# Side-chain substitutions in a nanobody against a RelE/ParE family toxin

The starting design was a 112-residue nanobody (VHH) directed at a type II toxin-antitoxin system RelE/ParE family toxin from Flavobacterium. All structures and binding outcomes described here were computed, and none was tested by experiment.

Target sequence: MAKRVIWTAKAKASRKSILTFLDKQYAKKLSAEINSIIDCFSKFELIGKESDYKTIRVFVFKNYSVYYKVQQDEIVIIGILDNRRNPNETNKNIDL

Starting nanobody: EVQLVESGGGLVQAGGSLRLSCVASGISELSVAMAWYRQPPGNERDWVATIVGDYIDYADSVKGRFTVSRDNAKNTLYLQMNSLEPEDTATYYCWDYSDKIWGQGTLVTVSS

Predicted complex (target, then binder):
């Protein structure tokens, strides 16, 4: 049974920031890919790897990392980071 | 326009092997999330395997016998099918989770 997907406010903001920075055509394609990955988390919740942060999993594709938690009834998306940015910005863009 | 075309199906005896291909056109690269499904005669489509980046998962009925791989340079998804059984007889489809499209299918018939 696929779990519900919940987006934190910080995750929504980080996604919006990434997409609005990009060229419109590329952003549309990236948005569809993000949606497909998130849909897969609800069915295959262990797709991502355990991160350095306890209980948080991360899935990396292209230049981006998607951070999420697996809860009993929910998959919680807590952030999307652009890996080309300074690593010190991770805590600012993830709802830990 | 994105299109998926499966090939490599055919008639094979039980215990044999086949390799299916799914070629994507109309895109510069395969979508990160792809799947194989199959539709046995007179039945609904059944999930076979899903690949998301480096993550791959299989239906229990094919685990250990089927292997998914991809070649991004050729925009091609593969399904290697070994130790085929008559119950594997089906039309095999690839699915693109991102573009939400099916291929046209390739028929695999496994005779006993």
């Amino acid at each position: 049974m696929a779990k519900r997907v919940i987006w934190t406010a910080k995750a929504k903001a980080s996604r919006k920031s990434i997409l609005t920075f990009l060229d419109k055509q590329y952003a549309k394609k990236l948005s569809a890919e993000i949606n497909s990955i998130i849909d897969c988390f609800s069915k295959f919740e262990l797709i991502g790897k355990e991160s350095d942060y306890k209980t948080i999993r991360v899935f990396v594709f292209k230049n981006y990392s998607v951070y999420y938690k697996v809860q009993q009834d929910e998959i919680v998306i807590i952030g999307i980071l652009d890996n080309r940015r300074n690593p010190n910005e991770t805590n600012k863009n993830i709802d830990l | 326009e994105v299109q998926l075309v499966e090939s490599g199906g055919g008639l094979v005896q039980a215990g044999g092997s086949l390799r299916l291909s799914c070629v994507a056109s109309g895109i510069s690269e395969l979508s990160v999330a792809m799947a194989w499904y199959r539709q046995p005669p007179g039945n609904e489509r059944d999930w076979v395997a899903t690949i998301v980046g480096d993550y791959i998962d299989y239906a229990d009925s094919v685990k250990g016998r089927f292997t998914v791989s991809r070649d991004n340079a050729k925009n091609t998804l593969y399904l290697q099918m070994n130790s085929l059984e008559p119950e594997d007889t089906a039309t095999y489809y690839c699915w693109d989770y991102s573009d939400k499209i099916w291929g046209q299918g390739t028929l695999v018939t496994v005779s006993s």

Residues are numbered sequentially along each chain, without an antibody numbering scheme. The nanobody sat against a helical stretch of the target and the neighboring loop and strands. Framework Trp47 and the CDR2 residues Thr50, Tyr55 and Asp57 gathered around target Phe44, while Val52 rested against target Cys40, Ile47 and Phe59. In CDR1, Val32 met target Ile37, and Glu29 formed a salt bridge with target Lys62 but lay near the like-charged target Glu33. In CDR3, Tyr97 and Ser98 touched target Cys40 and Glu33, respectively.

Each round altered the parent, meaning the best design up to that point. All substitutions were in the nanobody.

## Round 1. Ala33 to Leu

Ala33, in CDR1, only grazed target Ser36 and Cys40. Judged against the parent, the Leu33 variant's predicted hold on the target was looser, and the parent was kept. No reliable pose emerged, possibly because the space facing the helix was too shallow for leucine.

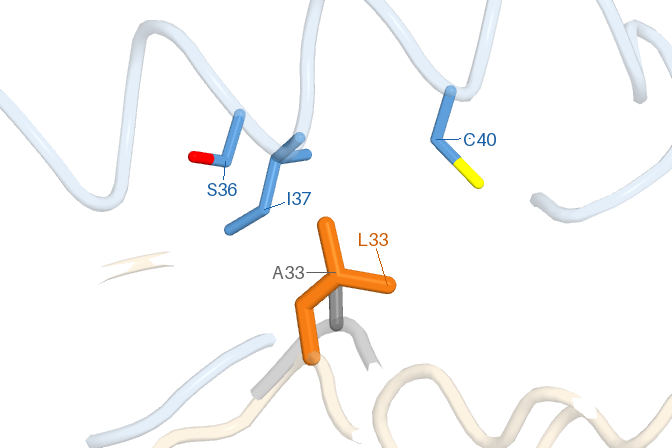
Ala33 to Leu near target Ser36, Ile37 and Cys40, with the old side chain in gray, the new one in orange and target residues in blue. These views use one predicted model apiece and draw its polar contacts as dashes; the discussion ignores those that don't recur across predictions.

## Round 2. Val52 to Ile

Val52, in CDR2, nestled among target Cys40, Ile47 and Phe59. The Ile52 variant was predicted to bind worse and was discarded. It could not be placed with confidence. Isoleucine preserves valine's branched, nonpolar character, so its extra carbon may simply have overfilled a snug site.

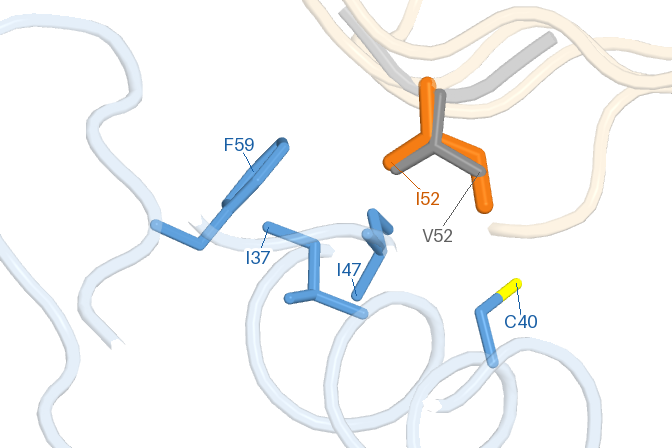
Val52 to Ile among target Ile37, Cys40, Ile47 and Phe59.

## Round 3. Ser28 to Asp

Ser28, in CDR1, had no lasting contact with the target. Aspartate here had essentially no effect on predicted binding, and the parent stood. Asp28 formed no steady contact either, so its charge apparently found no partner.

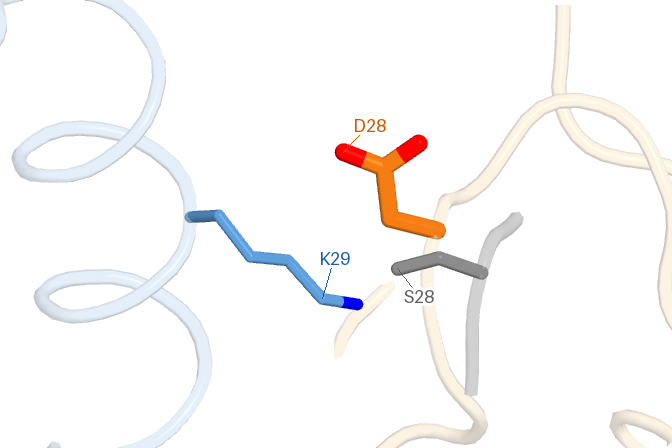
Ser28 to Asp, shown with target Lys29.

## Round 4. Asp57 to Phe

Asp57, in CDR2, lay against target Phe44. Relative to the parent, the Phe57 variant's modelled grip was firmer, and it became the new parent. The ring contacted both target Phe44 and Ile47, which probably suited these nonpolar side chains better than a carboxylate had.

The wider interface also shifted. Hydrogen bonds appeared from Ser31 to target Lys29, from the Val32 backbone to target Glu33, and from Tyr55 to the backbone of target Gly48. Binder Glu29 no longer sat close to target Glu33, while Tyr55 lost its packing against target Phe44 and Tyr97 its packing against target Cys40.

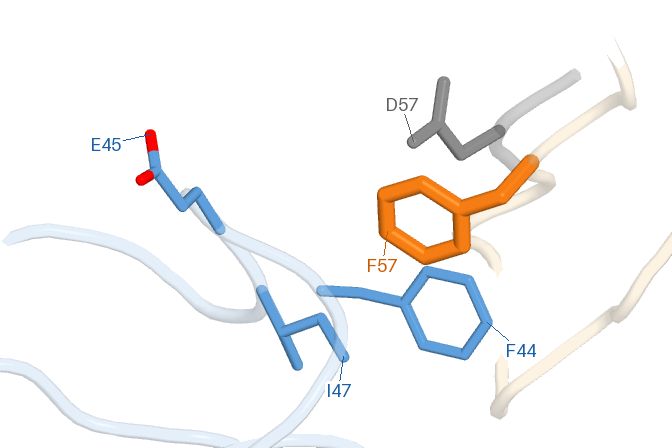
Asp57 to Phe beside target Phe44, Glu45 and Ile47.

## Round 5. Glu29 to Leu

Glu29, in CDR1, formed the salt bridge with target Lys62. The Leu29 variant was expected to bind far worse and was rejected. No dependable pose was found. Leucine cannot pair with lysine's charge, and a greasy side chain may also have been poorly suited to this polar spot.

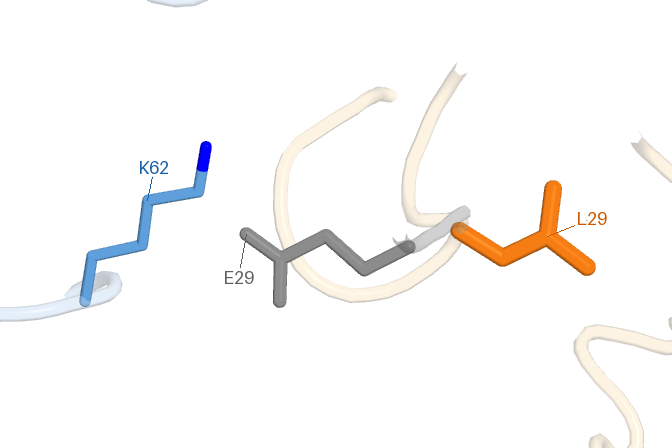
Glu29 to Leu near target Lys62, with the variant laid onto the parent's pose.

## Round 6. Tyr97 to Phe

Tyr97, in CDR3, just brushed target Ser36 in this parent. Removing its hydroxyl was unfavorable for predicted binding, so tyrosine stayed. The variant's placement was uncertain, and so light an original contact did not explain the loss.

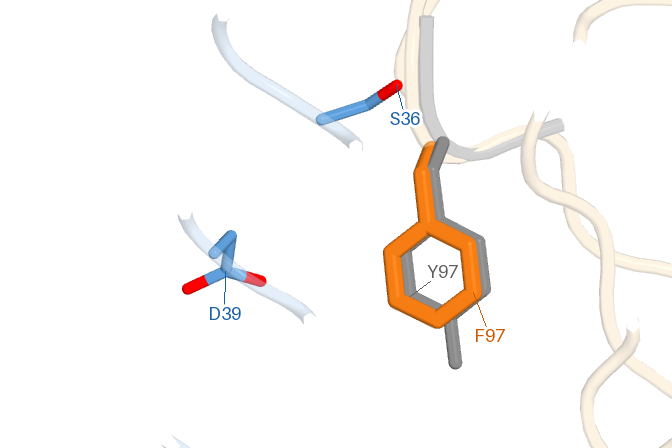
Tyr97 to Phe near target Ser36 and Asp39.

## Round 7. Val32 to Tyr and Val52 to Gln

Val32, in CDR1, fitted against target Glu33, Ile37, Phe59 and Phe61, and its backbone hydrogen-bonded to that glutamate. Val52 contacted target Cys40, Ile47 and Phe59. Against the parent, the double variant's computed hold was far looser, and both valines were retained. It yielded no trustworthy pose. Tyrosine may have crowded one largely hydrophobic site, and glutamine brought extra length and polarity to the other, but their effects could not be separated.

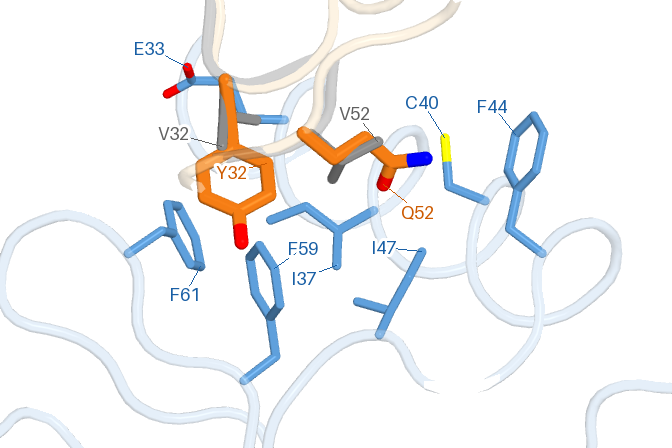
Val32 to Tyr and Val52 to Gln, laid onto the parent's pose, with target Glu33, Ile37, Cys40, Ile47, Phe59 and Phe61.

## Round 8. Ser98 to Ala

Ser98, in CDR3, pressed against Ala32 and Glu33 of the target helix. The Ala98 variant was predicted to bind far better and took over as parent. Alanine touched the same residues, so new contacts did not account for the gain. One plausible reading was that a methyl group fitted closely without burying a hydroxyl that lacked a hydrogen-bond partner.

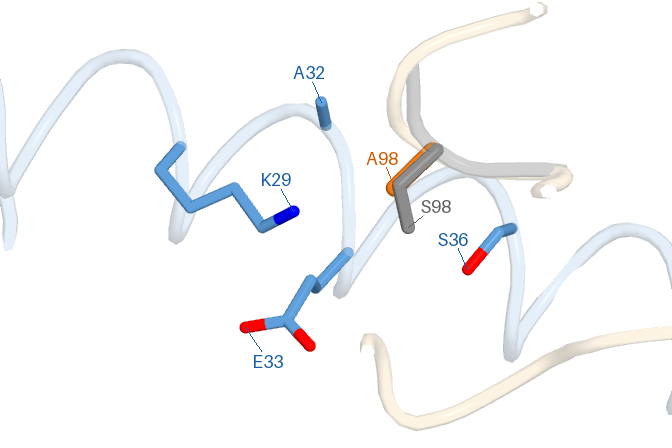
Ser98 to Ala facing target Lys29, Ala32, Glu33 and Ser36.

## Round 9. Ala98 to Ile

Ala98 now occupied the spot against target Ala32 and Glu33. Isoleucine there was strongly unfavorable in the prediction, and alanine was kept. The variant had no well-defined pose, suggesting that nonpolar character helped only if the side chain stayed small.

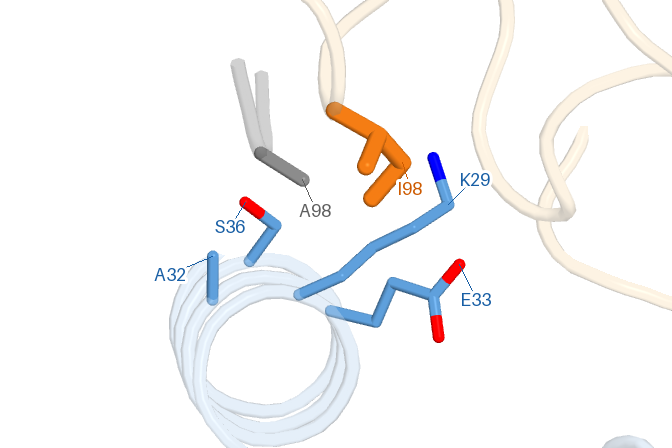
Ala98 to Ile facing target Lys29, Ala32, Glu33 and Ser36.

## Round 10. Ile27 to Phe

Ile27, in CDR1, made only glancing contact with target Lys29. The Phe27 variant's predicted hold was neither firmer nor looser than the parent's, and it was not adopted. The ring made no persistent target contact. The salt bridge from binder Glu29 to target Lys62 also disappeared without evident cost, so loss of that bridge alone may not have explained round 5.

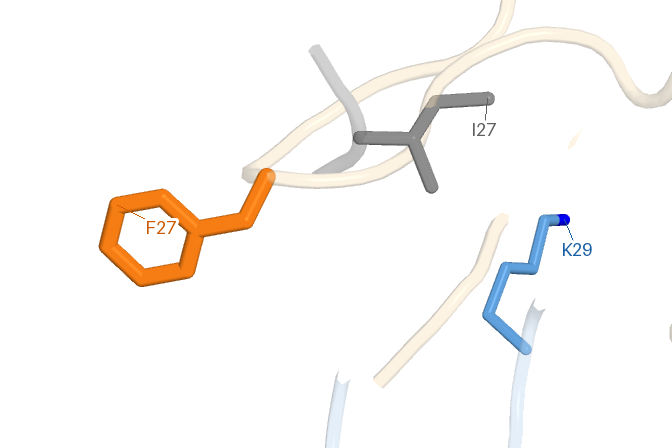
Ile27 to Phe, shown with target Lys29.

## Round 11. Thr50 to Met

Thr50, in CDR2, abutted target Phe44. The Met50 variant was expected to bind much worse and was set aside. Methionine reached target Cys40 as well as Phe44, and Ala98 gained contact with target Lys29. However, binder Trp47 lost its contact with target Phe44, and the Tyr55 hydrogen bond moved from the backbone of target Gly48 to that of Ile47. The longer side chain seemed to gain its reach by disturbing the fit of its neighbors.

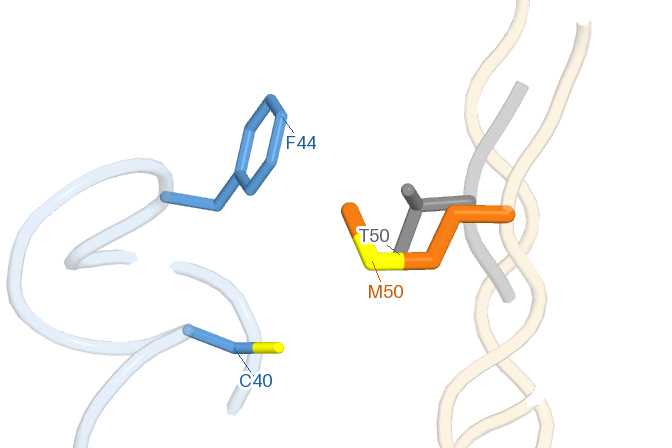
Thr50 to Met beside target Cys40 and Phe44.

## Round 12. Ser28 to Thr and Phe57 to Tyr

Ser28 still had no steady partner on the target, whereas Phe57 leaned on target Phe44 and Ile47. Together the substitutions were favorable for predicted binding, and both passed into the new parent. Thr28 remained without stable contact. Tyr57 kept the ring's contacts, added target Glu45, and hydrogen-bonded to the backbone of target Glu45 and Ile47. Those bonds offered a plausible explanation, although neither substitution was tried alone.

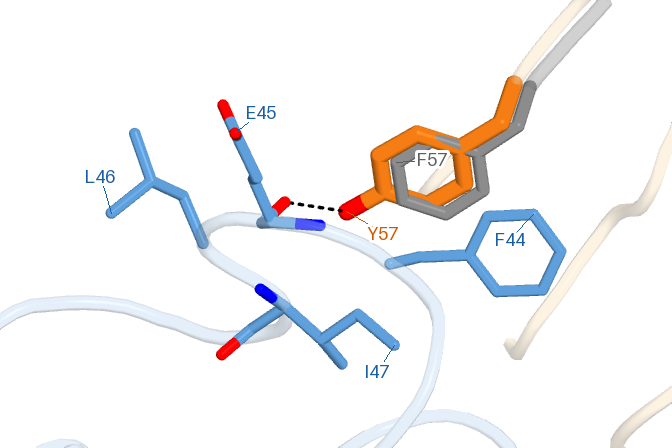
Phe57 to Tyr beside target Phe44, Glu45, Leu46 and Ile47.

## Round 13. Ala98 to Trp

Ala98 remained close against target Ala32 and Glu33. Compared with the parent, the Trp98 variant's modelled hold was much looser, and it was dropped. No convincing pose was obtained. As with isoleucine, the likely cause was too much bulk against the helix.

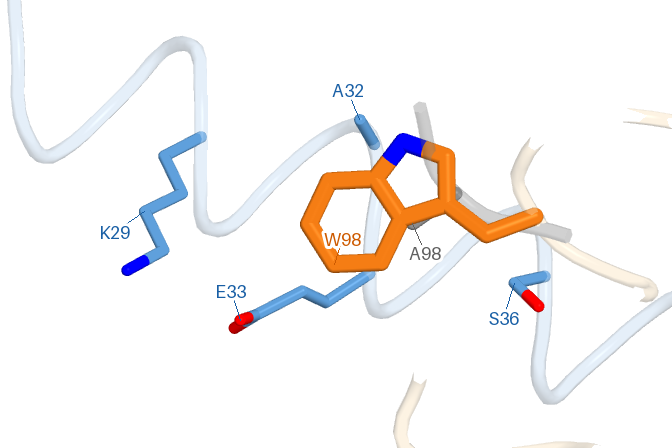
Ala98 to Trp facing target Lys29, Ala32, Glu33 and Ser36.

## Round 14. Ser31 to Leu

Ser31, in CDR1, hydrogen-bonded to target Lys29. The Leu31 variant was predicted to bind far worse, leaving the parent in place. Its position on the target was unresolved. Leucine's side chain cannot make that bond, and it probably introduced unwelcome nonpolar bulk beside charged residues.

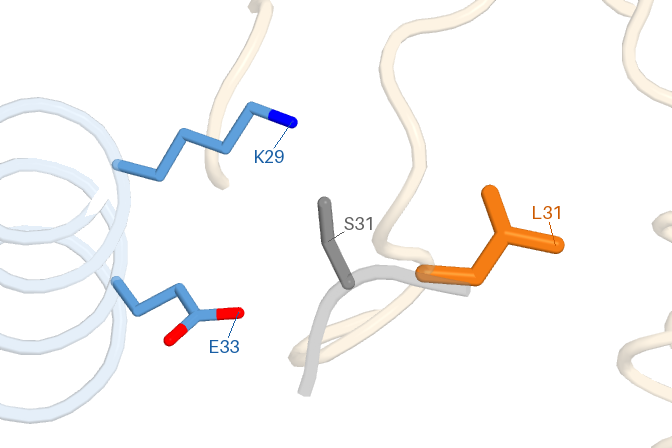
Ser31 to Leu near target Lys29 and Glu33.

## Round 15. Val32 to Met

Val32 sat among target Glu33, Ile37, Phe59 and Phe61, with its backbone bonded to the glutamate. Methionine was strongly unfavorable for computed binding, and valine was retained. The variant gave no credible pose. Since methionine is also nonpolar, the site appeared to require valine's compact shape, a reading consistent with round 7.

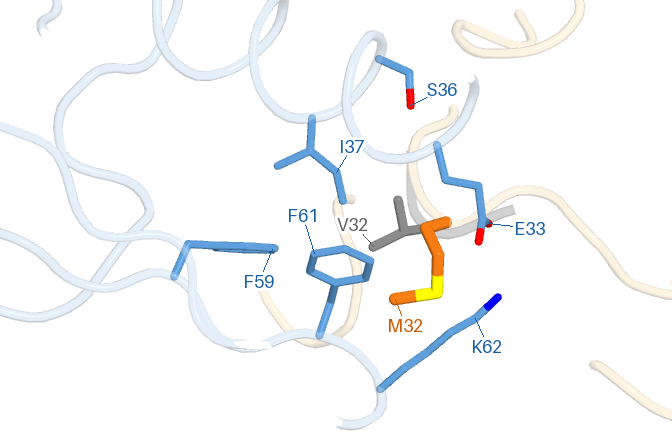
Val32 to Met among target Glu33, Ile37, Phe59 and Phe61.

## Round 16. Gly53 to Leu and Tyr55 to Phe

In CDR2, Gly53 skimmed target Phe59, while Tyr55 lay against target Ile47, Gly48 and Phe59 and hydrogen-bonded to the Gly48 backbone. Judged against the parent, this variant's predicted hold was far looser, and neither substitution was kept.

Leu53 contacted target Ile37, Phe41 and Phe59, and Phe55 touched target Phe41 and Gly48 without the former hydrogen bond. Val52 gained target Ile37, but both it and Val32 lost target Phe59, and Tyr57 lost its bond to the backbone of target Glu45. Leucine may have displaced the valines, or the missing hydroxyl may have loosened CDR2; the paired change left this open.

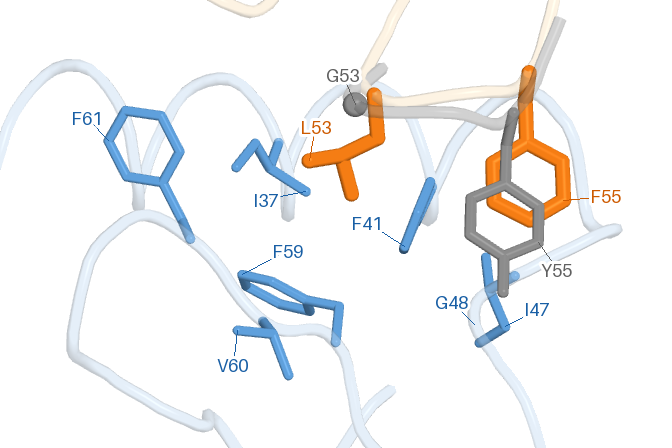
Gly53 to Leu and Tyr55 to Phe near target Ile37, Phe41, Ile47, Gly48 and Phe59.

## The final design

The best design overall came from round 12. It differed from the start by Ser28 to Thr, Asp57 to Tyr (by way of Phe) and Ser98 to Ala, and was predicted to bind far better. Its confidently modelled interface also included Tyr97 against target Cys40 and a salt bridge between binder Asp99 and target Lys29.

Final nanobody: EVQLVESGGGLVQAGGSLRLSCVASGITELSVAMAWYRQPPGNERDWVATIVGDYIYYADSVKGRFTVSRDNAKNTLYLQMNSLEPEDTATYYCWDYADKIWGQGTLVTVSS

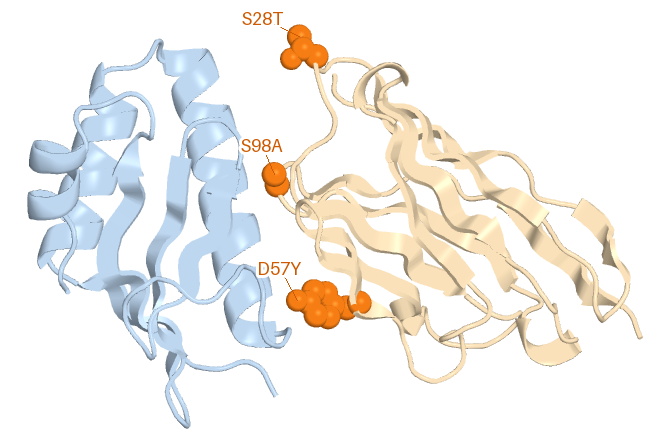
The final complex, with the target in pale blue, the nanobody in pale orange and the side chains that differ from the start as orange spheres.

## What the target wants from a binder

At the target loop from Phe44 to Gly48, the predictions favored aromatic rings at binder positions 55 and 57, with tyrosines supplying both packing and hydrogen bonds to the backbone. Trp47 and a short Thr50 completed the binder's fit around target Phe44. The hydrophobic surface of target Ile37, Cys40, Phe59 and Phe61 was best met by compact valines at binder positions 32 and 52.

Facing the target helix, the predictions favored alanine at binder positions 33 and 98, and tyrosine over phenylalanine at 97. Near target Lys29 and Lys62 they favored keeping polar partners, notably binder Ser31 and Glu29, whereas binder positions 27 and 28 made little difference when changed alone. The main things to avoid were nonpolar replacements for those polar partners and extra bulk at closely fitted positions, where even added contacts came with weaker predicted binding.